# Mutating a minibinder against a Streptomyces family I36 peptidase inhibitor

The binder covered a surface made mostly of loops, where serines, glycines and asparagines offered hydrogen-bonding partners around a tryptophan and a few other aromatic side chains. This surface belonged to the target, a peptidase inhibitor family I36 protein from Streptomyces.

Target sequence: MLAAVVGLTTVGSPALAADGTSDTHCVTVIDGVKAGEKVSGVRSHTCFTGAGAAAQAKSAAPSAAAATELMIWSEHSSWGGVYDRIYGYDGNCDATGYAFNPSTWWSNNLSSFQVLSGCNKSYLSGPRGNGSFTGNVSYVGNTLNDAVTYIKVWNG

Starting binder, 66 residues: QDTSADDPRFTGEAAELRRQLLALERRIREARGDDDDDQQNFDQDPSDPDQRTYRAIQDRFLALLR

The predicted pose of the binder on its target:
Amino acid sequence: MLAAVVGLTTVGSPALAADGTSDTHCVTVIDGVKAGEKVSGVRSHTCFTGAGAAAQAKSAAPSAAAATELMIWSEHSSWGGVYDRIYGYDGNCDATGYAFNPSTWWSNNLSSFQVLSGCNKSYLSGPRGNGSFTGNVSYVGNTLNDAVTYIKVWNG
Amino acid sequence: QDTSADDPRFTGEAAELRRQLLALERRIREARGDDDDDQQNFDQDPSDPDQRTYRAIQDRFLALLR
């Protein structure tokens, strides 16, 4: 007996159906740090939620000719949760690098991050203390978790 | 904010790689005697075979997330 099913199921994962409201991806674009300034200004911040949010965020990202992807921030340890893609308008990370003050939400929620585009060193600080890292970070630690108010990334 | 080993946002290969990373994190913390709540870097010591493996898996996992 041949059981012929003419239709093809192209929709598969629970992520498309189950996680619409919790699957949030953002794009944040910052200016370069200007002479005499401590941090970059925020140029734009746009968030997408639901199935396809990751693809929407990538589509909203500035072109590589316009901006450099510096970091990806994650709400939970081991790169889970809400994502924010951080772009800079002052070229690739070099020894001078980029510095930012996260939004209030990210100050209270940042737990892990990736570094990109020549950024390979980071310094994070907040009210409970500070830390320095090399490479991607799966957990910022209890001193910094939910309490990061300053981030610097550079090439070292 | 710790995340459980099973995060519903990850499926397929990403979920498997993440489970492997978390298992390696436990092994490395155990070898160090670290508290679970301390700052964590698991890929910095090239003389530790678990940390070399962690780095390789981390690279694959993060490439899937980009």
């Amino acid at each position: 007996m041949l059981a012929a099913v003419v239709g093809l199921t192209t929709v598969g994962s629970p992520a498309l159906a189950a996680d619409g409201t919790s699957d949030t991806h953002c794009v944040t674009v910052i200016d370069g740090v200007k002479a005499g300034e401590k941090v970059s200004g925020v140029r734009s911040h746009t968030c997408f939620t639901g199935a396809g949010a990751a693809a929407q965020a990538k589509s909203a990202a500035p072109s590589a000719a316009a901006a450099t992807e510096l970091m990806i921030w994650s709400e939970h340890s081991s790169w889970g949760g809400v994502y924010d893609r951080i772009y800079g308008y002052d070229g690739n990370c070099d020894a001078t690098g980029y510095a930012f003050n996260p939004s209030t939400w990210w100050s209270n929620n940042l737990s892990s991050f990736q570094v990109l585009s020549g950024c390979n060193k980071s310094y994070l600080s907040g009210p409970r203390g500070n830390g320095s890292f090399t490479g991607n970070v799966s957990y910022v630690g209890n001193t910094l978790n939910d309490a990061v108010t300053y981030i610097k990334v550079w090439n070292g | 904010q710790d995340t459980s080993a099973d995060d519903p946002r990850f499926t397929g290969e990403a979920a498997e790689l993440r489970r492997q990373l978390l298992a390696l994190e436990r092994r490395i913390r155990e070898a160090r005697g670290d508290d679970d709540d301390d700052q964590q870097n698991f890929d910095q010591d090239p003389s530790d075979p678990d940390q070399r493996t962690y780095r390789a898996i981390q690279d694959r996992f993060l490439a899937l997330l980009r």

The binder met the target through an N-terminal loop, two helices and the loop connecting them. All structures and binding outcomes here were predictions from a modeled interface, not measurements. Each trial mutated the best design so far, called the template, which stayed unchanged unless stated otherwise.

## 1. Q1S

The binder's first residue, Q1, hydrogen-bonded through its backbone to target S111. With serine there, the design scored above the start and became the template. S1 kept that bond and added backbone bonds to target E75 and H76, although binder T3 lost its bond to target S77. The smaller side chain probably let the terminal backbone settle closer.

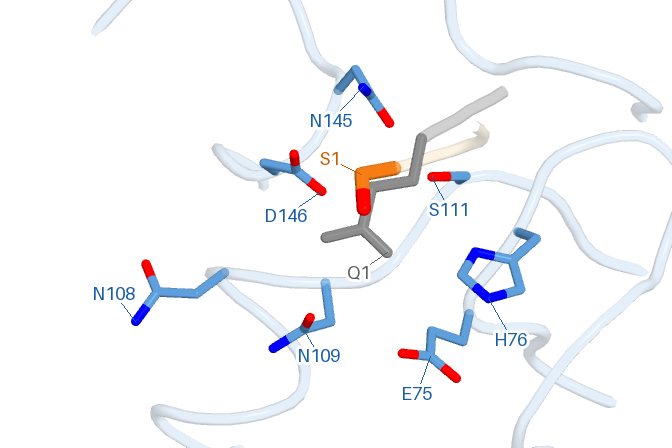
Q1S, with the old side chain gray, the new one orange, and target residues including E75, H76 and S111 blue. Here and below, any dashes link polar atoms that lie close in one sampled model; the discussion ignores those that don't recur across predictions.

## 2. D38R, Q44H and F61S

In the connecting loop, D38 grazed target G141 to T143 and Q44 bonded to the backbone of target T134. In helix 2, F61 rested on target W79. The variant was a far poorer predicted binder and could not be placed reliably. Losing the aromatic packing was a plausible cause, but no mutation was isolated.

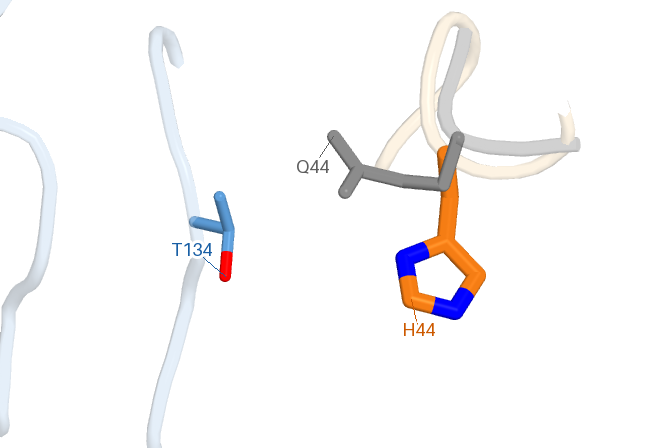
Q44H beside target T134.

## 3. D37E, F42L and Q58N

Loop residue D37 hydrogen-bonded to target N142, F42 brushed target S138, and Q58 in helix 2 lay against target W79. This combination scored far below the template. All three changes were chemically conservative, and without a dependable pose, contacts could not explain the drop.

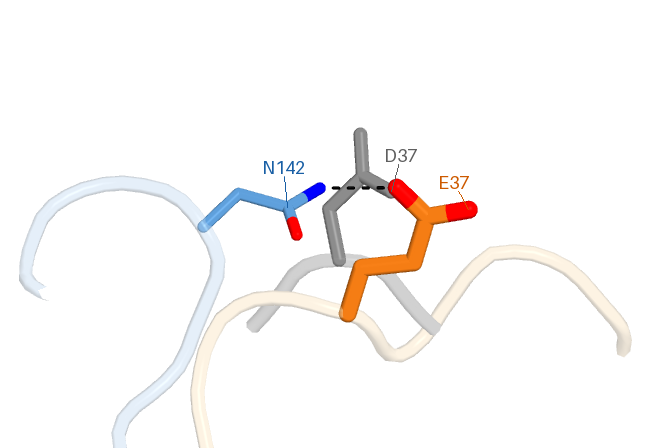
D37E beside target N142.

## 4. Q58K

Lysine replaced the glutamine lying against target W79, and the result was a poorer predicted binder. K58 still packed on the ring, so the cost may have come from bringing a positive charge into a partly buried site.

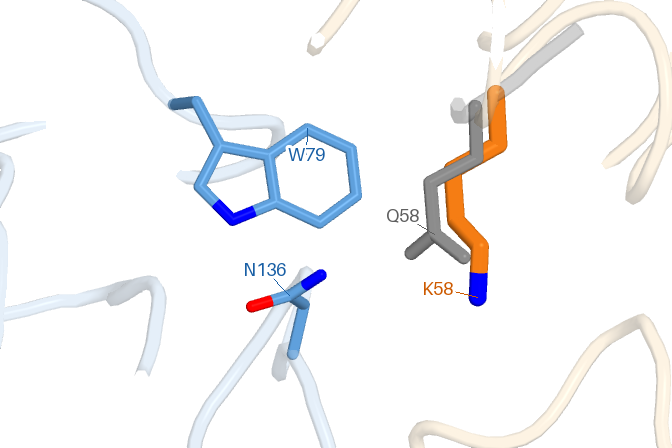
Q58K with target W79 and N136.

## 5. Q40M

From the connecting loop, Q40 touched target F133, Y139, V140 and G141. Methionine scored about level with it and was not kept. M40 retained only the Y139 packing, while binder D37 gained bonds to target N142 and T143, perhaps offsetting the loss.

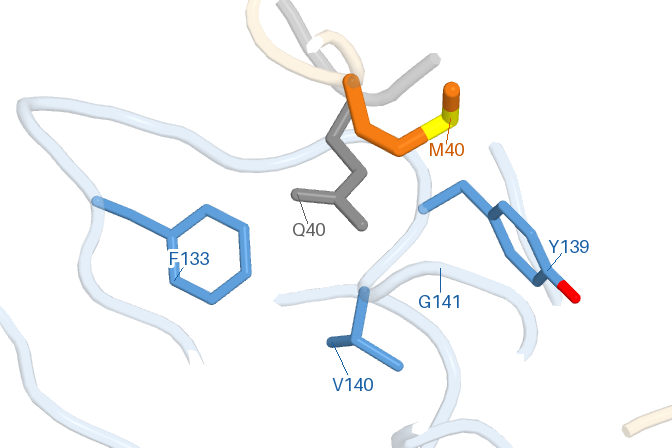
Q40M with target F133, Y139, V140 and G141.

## 6. R9Q, L24F and D37G

In the N-terminal loop, R9 formed a salt bridge with target D23, packed on target Y83 and bonded to the target backbone at W79 and G81. L24 in helix 1 had no lasting contact, and D37 bonded to target N142. The variant was a better predicted binder, and all three mutations were carried forward.

Q9 bonded to target H25 and the target backbone at S22 and G81, G37 paired backbone to backbone with N142, and F24 still lacked a steady partner. Glycine's flexibility may have helped the loop fit, though the credit could not be divided.

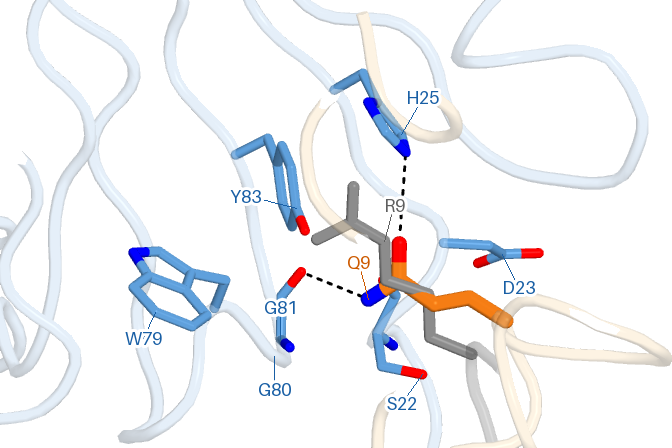
R9Q among target S22, D23, H25, G81 and Y83.

## 7. F61Y and L65I

In helix 2, F61 packed on target W79, while L65 packed on target Y83 and bonded through its backbone to target R85. Predicted binding hardly changed, and the template stayed. Y61 kept its packing and bonded to the backbone of target S78, but binder E25 lost its S78 bond and I65 made only glancing contacts. Gains and losses may have cancelled.

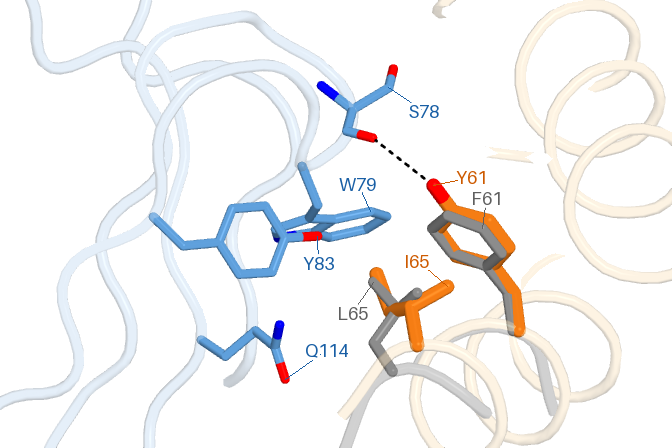
L65I and F61Y with target S78, W79, Y83 and Q114.

## 8. S1M and Q9A

In this template, S1 lightly touched target E75, H76, N109 and D146, and Q9 bonded to target S22, H25 and G81. The pair of mutations scored below the template. M1 made a backbone bond to D146, whereas A9 merely grazed target D23. Removing glutamine's amide could explain the decline, but methionine may have contributed.

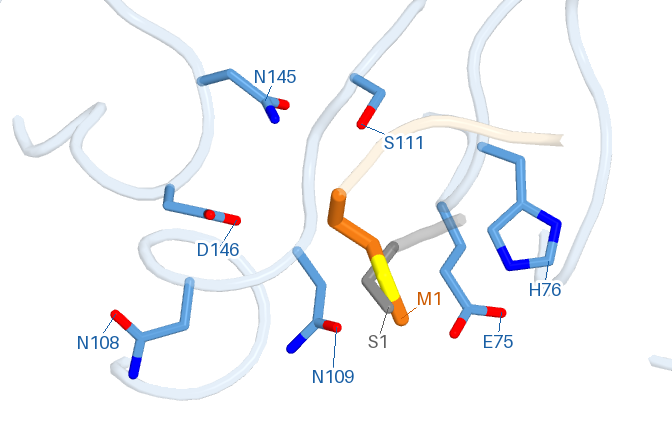
S1M near target E75, H76, N109 and D146.

## 9. S1Q, S4A and F42A

These loop residues touched little: S1 skimmed the site around target E75, S4 had no steady partner, and F42 brushed target S138. The variant scored far below the template. Q1 packed on target E75, H76 and N109 and formed new hydrogen bonds, yet binder Q44 lost its bond to target T134 and binder L65 left target Y83. Local gains apparently did not make up for disruption elsewhere.

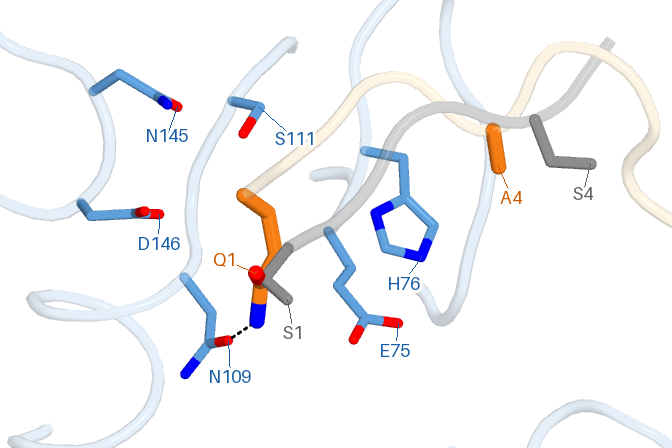
S1Q and S4A with target E75, H76, N109 and S111.

## 10. Q58K

Q58, still against target W79, was changed to lysine in the newer template. Again the design was a poorer predicted binder. K58 kept the packing, and binder Q44 lost its bond to target T134. The repeat suggested that lysine itself suited this site poorly.

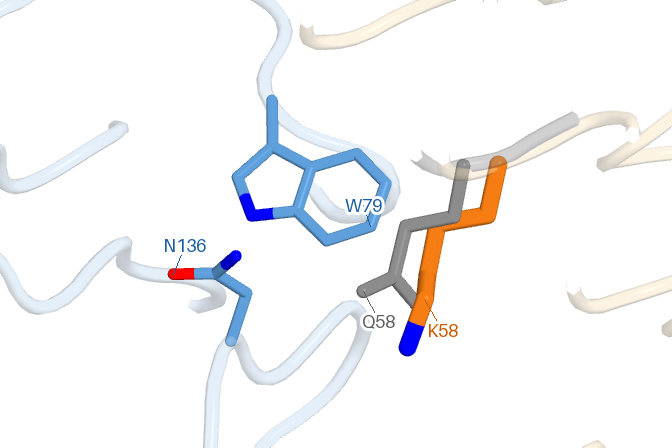
Q58K beside target W79 and N136.

## 11. L62Y

L62 in helix 2 nestled against target W79, Q114 and N136. Tyrosine made a far poorer predicted binder. Y62 kept those neighbors and even bonded to N136, but binder F10 came off target G80 and binder R66 lost its bond to target Q114. Accommodating the hydroxyl-bearing ring may have strained the wider interface.

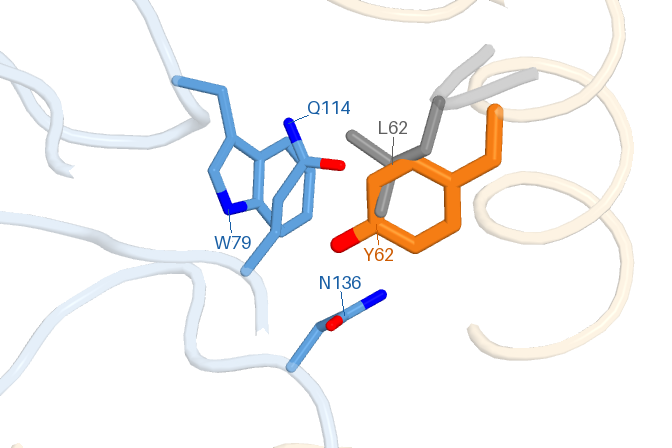
L62Y among target W79, Q114 and N136.

## 12. Q39A and F42L

In the connecting loop, Q39 just reached target F133, as F42 did target S138. The double mutant scored above the template and replaced it. A39 packed on F133, L42 remained peripheral, and binder Q40 gained backbone-to-backbone bonds with target S138 and Y139. Smaller side chains probably let the loop lie closer, though neither mutation was tested alone.

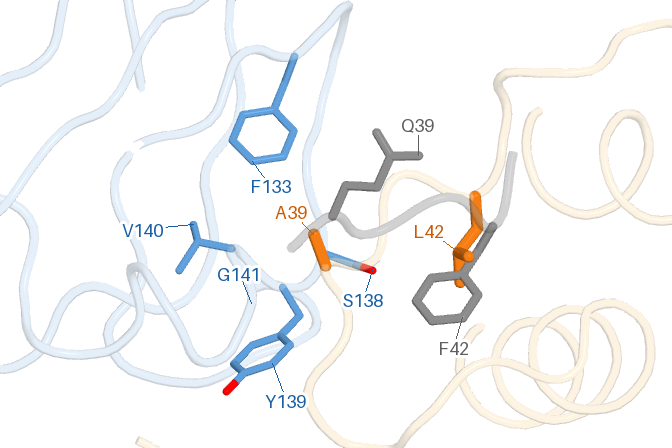
Q39A and F42L with target F133, S138 and Y139.

## 13. S1Q and Q9R

S1 now packed on target E75 and made backbone bonds to target S111, N145 and D146, while Q9 bonded to target G81. Restoring both starting residues scored far below the template. Q1 packed only on D146, and R9 kept the G81 bond and reached target Y83. The binder shifted, losing contacts that included T3 with target S77 and F10 with target G80. Together, these positions seemed to influence how the whole binder sat.

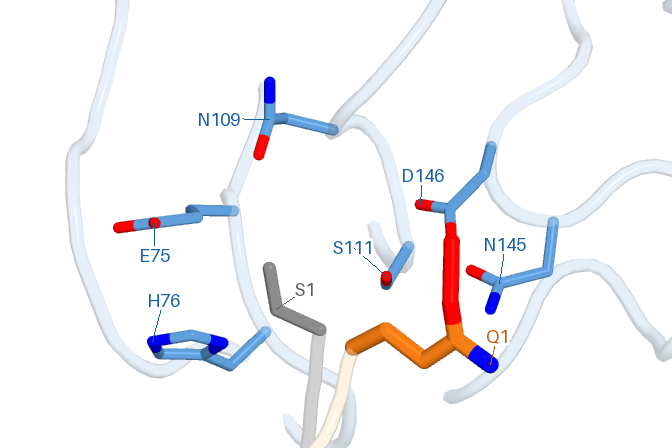
S1Q near target E75, S111, N145 and D146.

## 14. L62F

Phenylalanine replaced the leucine against target W79, Q114 and N136. It scored about the same and was not adopted. F62 kept the same partners, suggesting that tyrosine's problem in trial 11 was its hydroxyl more than its ring, although the templates differed.

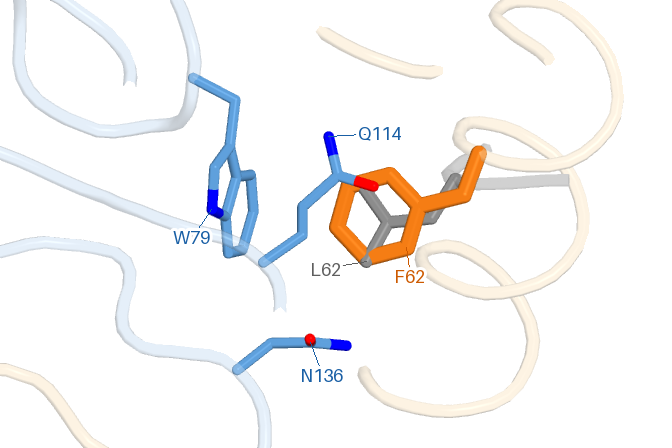
L62F among target W79, Q114 and N136.

## 15. R18D, E25L and L65E

From helix 1, R18 bonded to the backbone of target S77 and S78, and E25 to target S78 and S138. L65 contacted target Y83 and R85. The variant was a far poorer predicted binder, with no trustworthy pose. Reversing a charge, removing a hydrogen-bond acceptor and charging a hydrophobic contact could each have contributed.

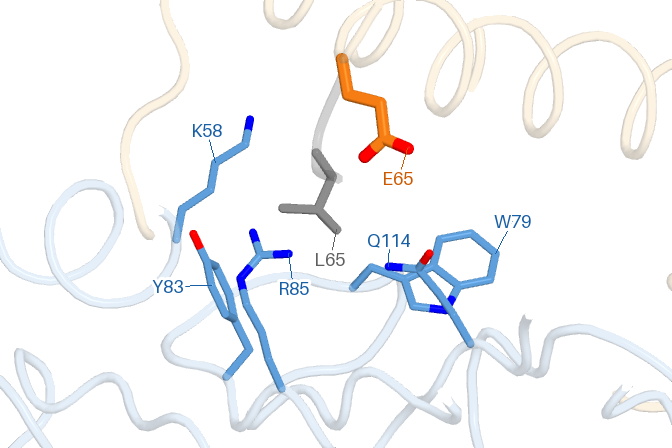
L65E laid onto the earlier design's pose, with target K58, W79, Y83, R85 and Q114.

## 16. S1M, Q40D and Q44N

S1 sat against target E75, Q40 bonded to target S138 and Y139, and Q44 to target T134. This design fell far below the template. M1 left its site, and binder D2 and T3 lost bonds to target H76 and S77. D40 kept the backbone pairing but lost the side-chain bond to S138, while N44 scarcely reached T134. Both the displaced terminus and the shortened side chains were plausible causes.

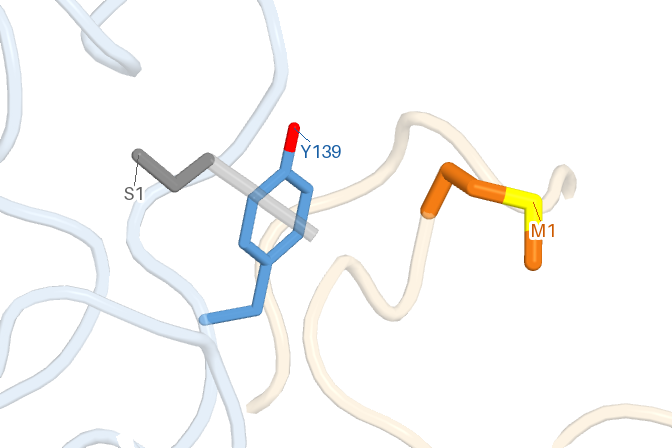
S1M near target Y139, with the old binder laid onto the new pose.

## 17. S1Q and Q58M

S1 bonded to target S111, N145 and D146, and Q58 packed on target W79 and bonded to target N136. The variant roughly tied with the template and was not kept. Q1 bonded to target E75, S111 and D146, while M58 packed on W79 and N136. Uncharged methionine appeared tolerated, though it might have masked a cost from Q1.

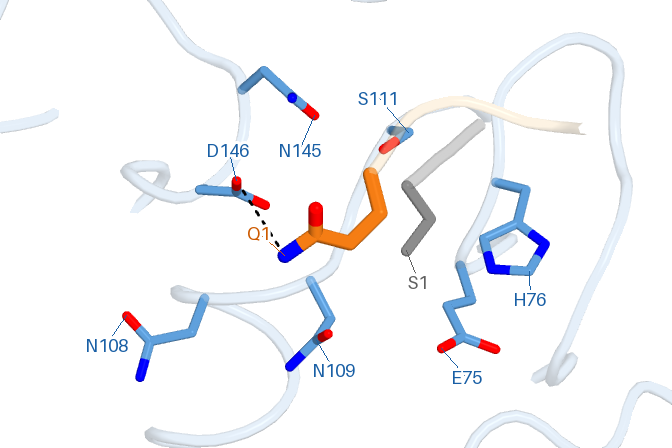
S1Q with target E75, H76, S111 and D146.

## 18. S1Q, A39Q and L62F

S1 packed on target E75, A39 on target F133, and L62 on target W79, Q114 and N136. The mutations yielded a poorer predicted binder. Q39 and F62 kept their packing, and Q1 bonded to target H76 and N145, but binder D2 lost its H76 bond and binder E25 its bond to target S138. Since L62F alone was neutral, one or both glutamines were the likelier cause.

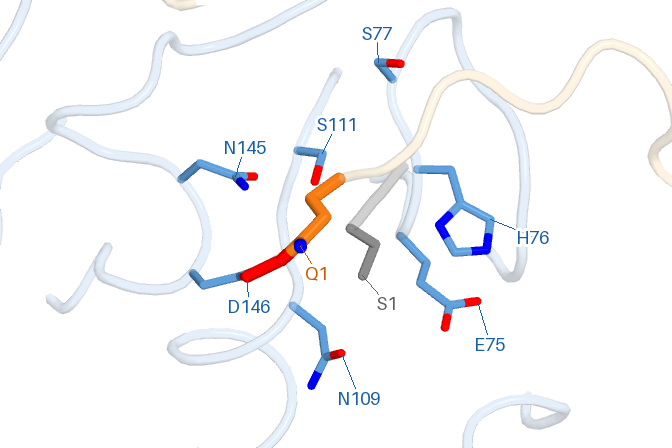
S1Q with target E75, H76, S77 and N145.

## What this target wants from a binder

The best design came from trial 12. It carried Q1S, R9Q, L24F, D37G, Q39A and F42L, and was a far better predicted binder than the start.

Final binder: SDTSADDPQFTGEAAELRRQLLAFERRIREARGDDDGDAQNLDQDPSDPDQRTYRAIQDRFLALLR

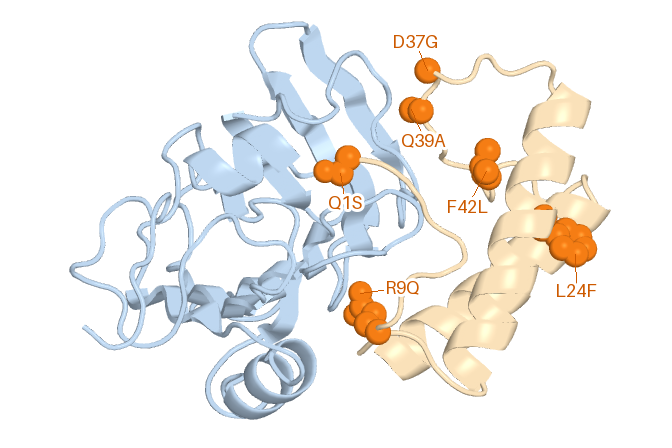
The final complex, with the target pale blue, the binder pale orange and side chains that differ from the start as orange spheres.

The predictions favored small residues where binder loops approached the target: serine at position 1 and, within combined changes, glycine at 37 and alanine at 39 alongside leucine at 42. Glutamines at 9, 40 and 44 supplied neutral hydrogen-bonding groups with reach. Binder L21, Q58, F61 and L62 surrounded target W79, L65 covered target Y83, and R18 and E25 bonded to the target's serine-rich loop, although most of these were never tested singly.

Around target W79, the predictions preferred a long, uncharged side chain at binder position 58, an aromatic at 61, and leucine or phenylalanine at 62. They disfavored lysine at 58, tyrosine at 62, and combinations that placed methionine at 1 or stripped the helices of their contacting side chains. A new hydrogen bond was no guarantee of better predicted binding when contacts elsewhere gave way.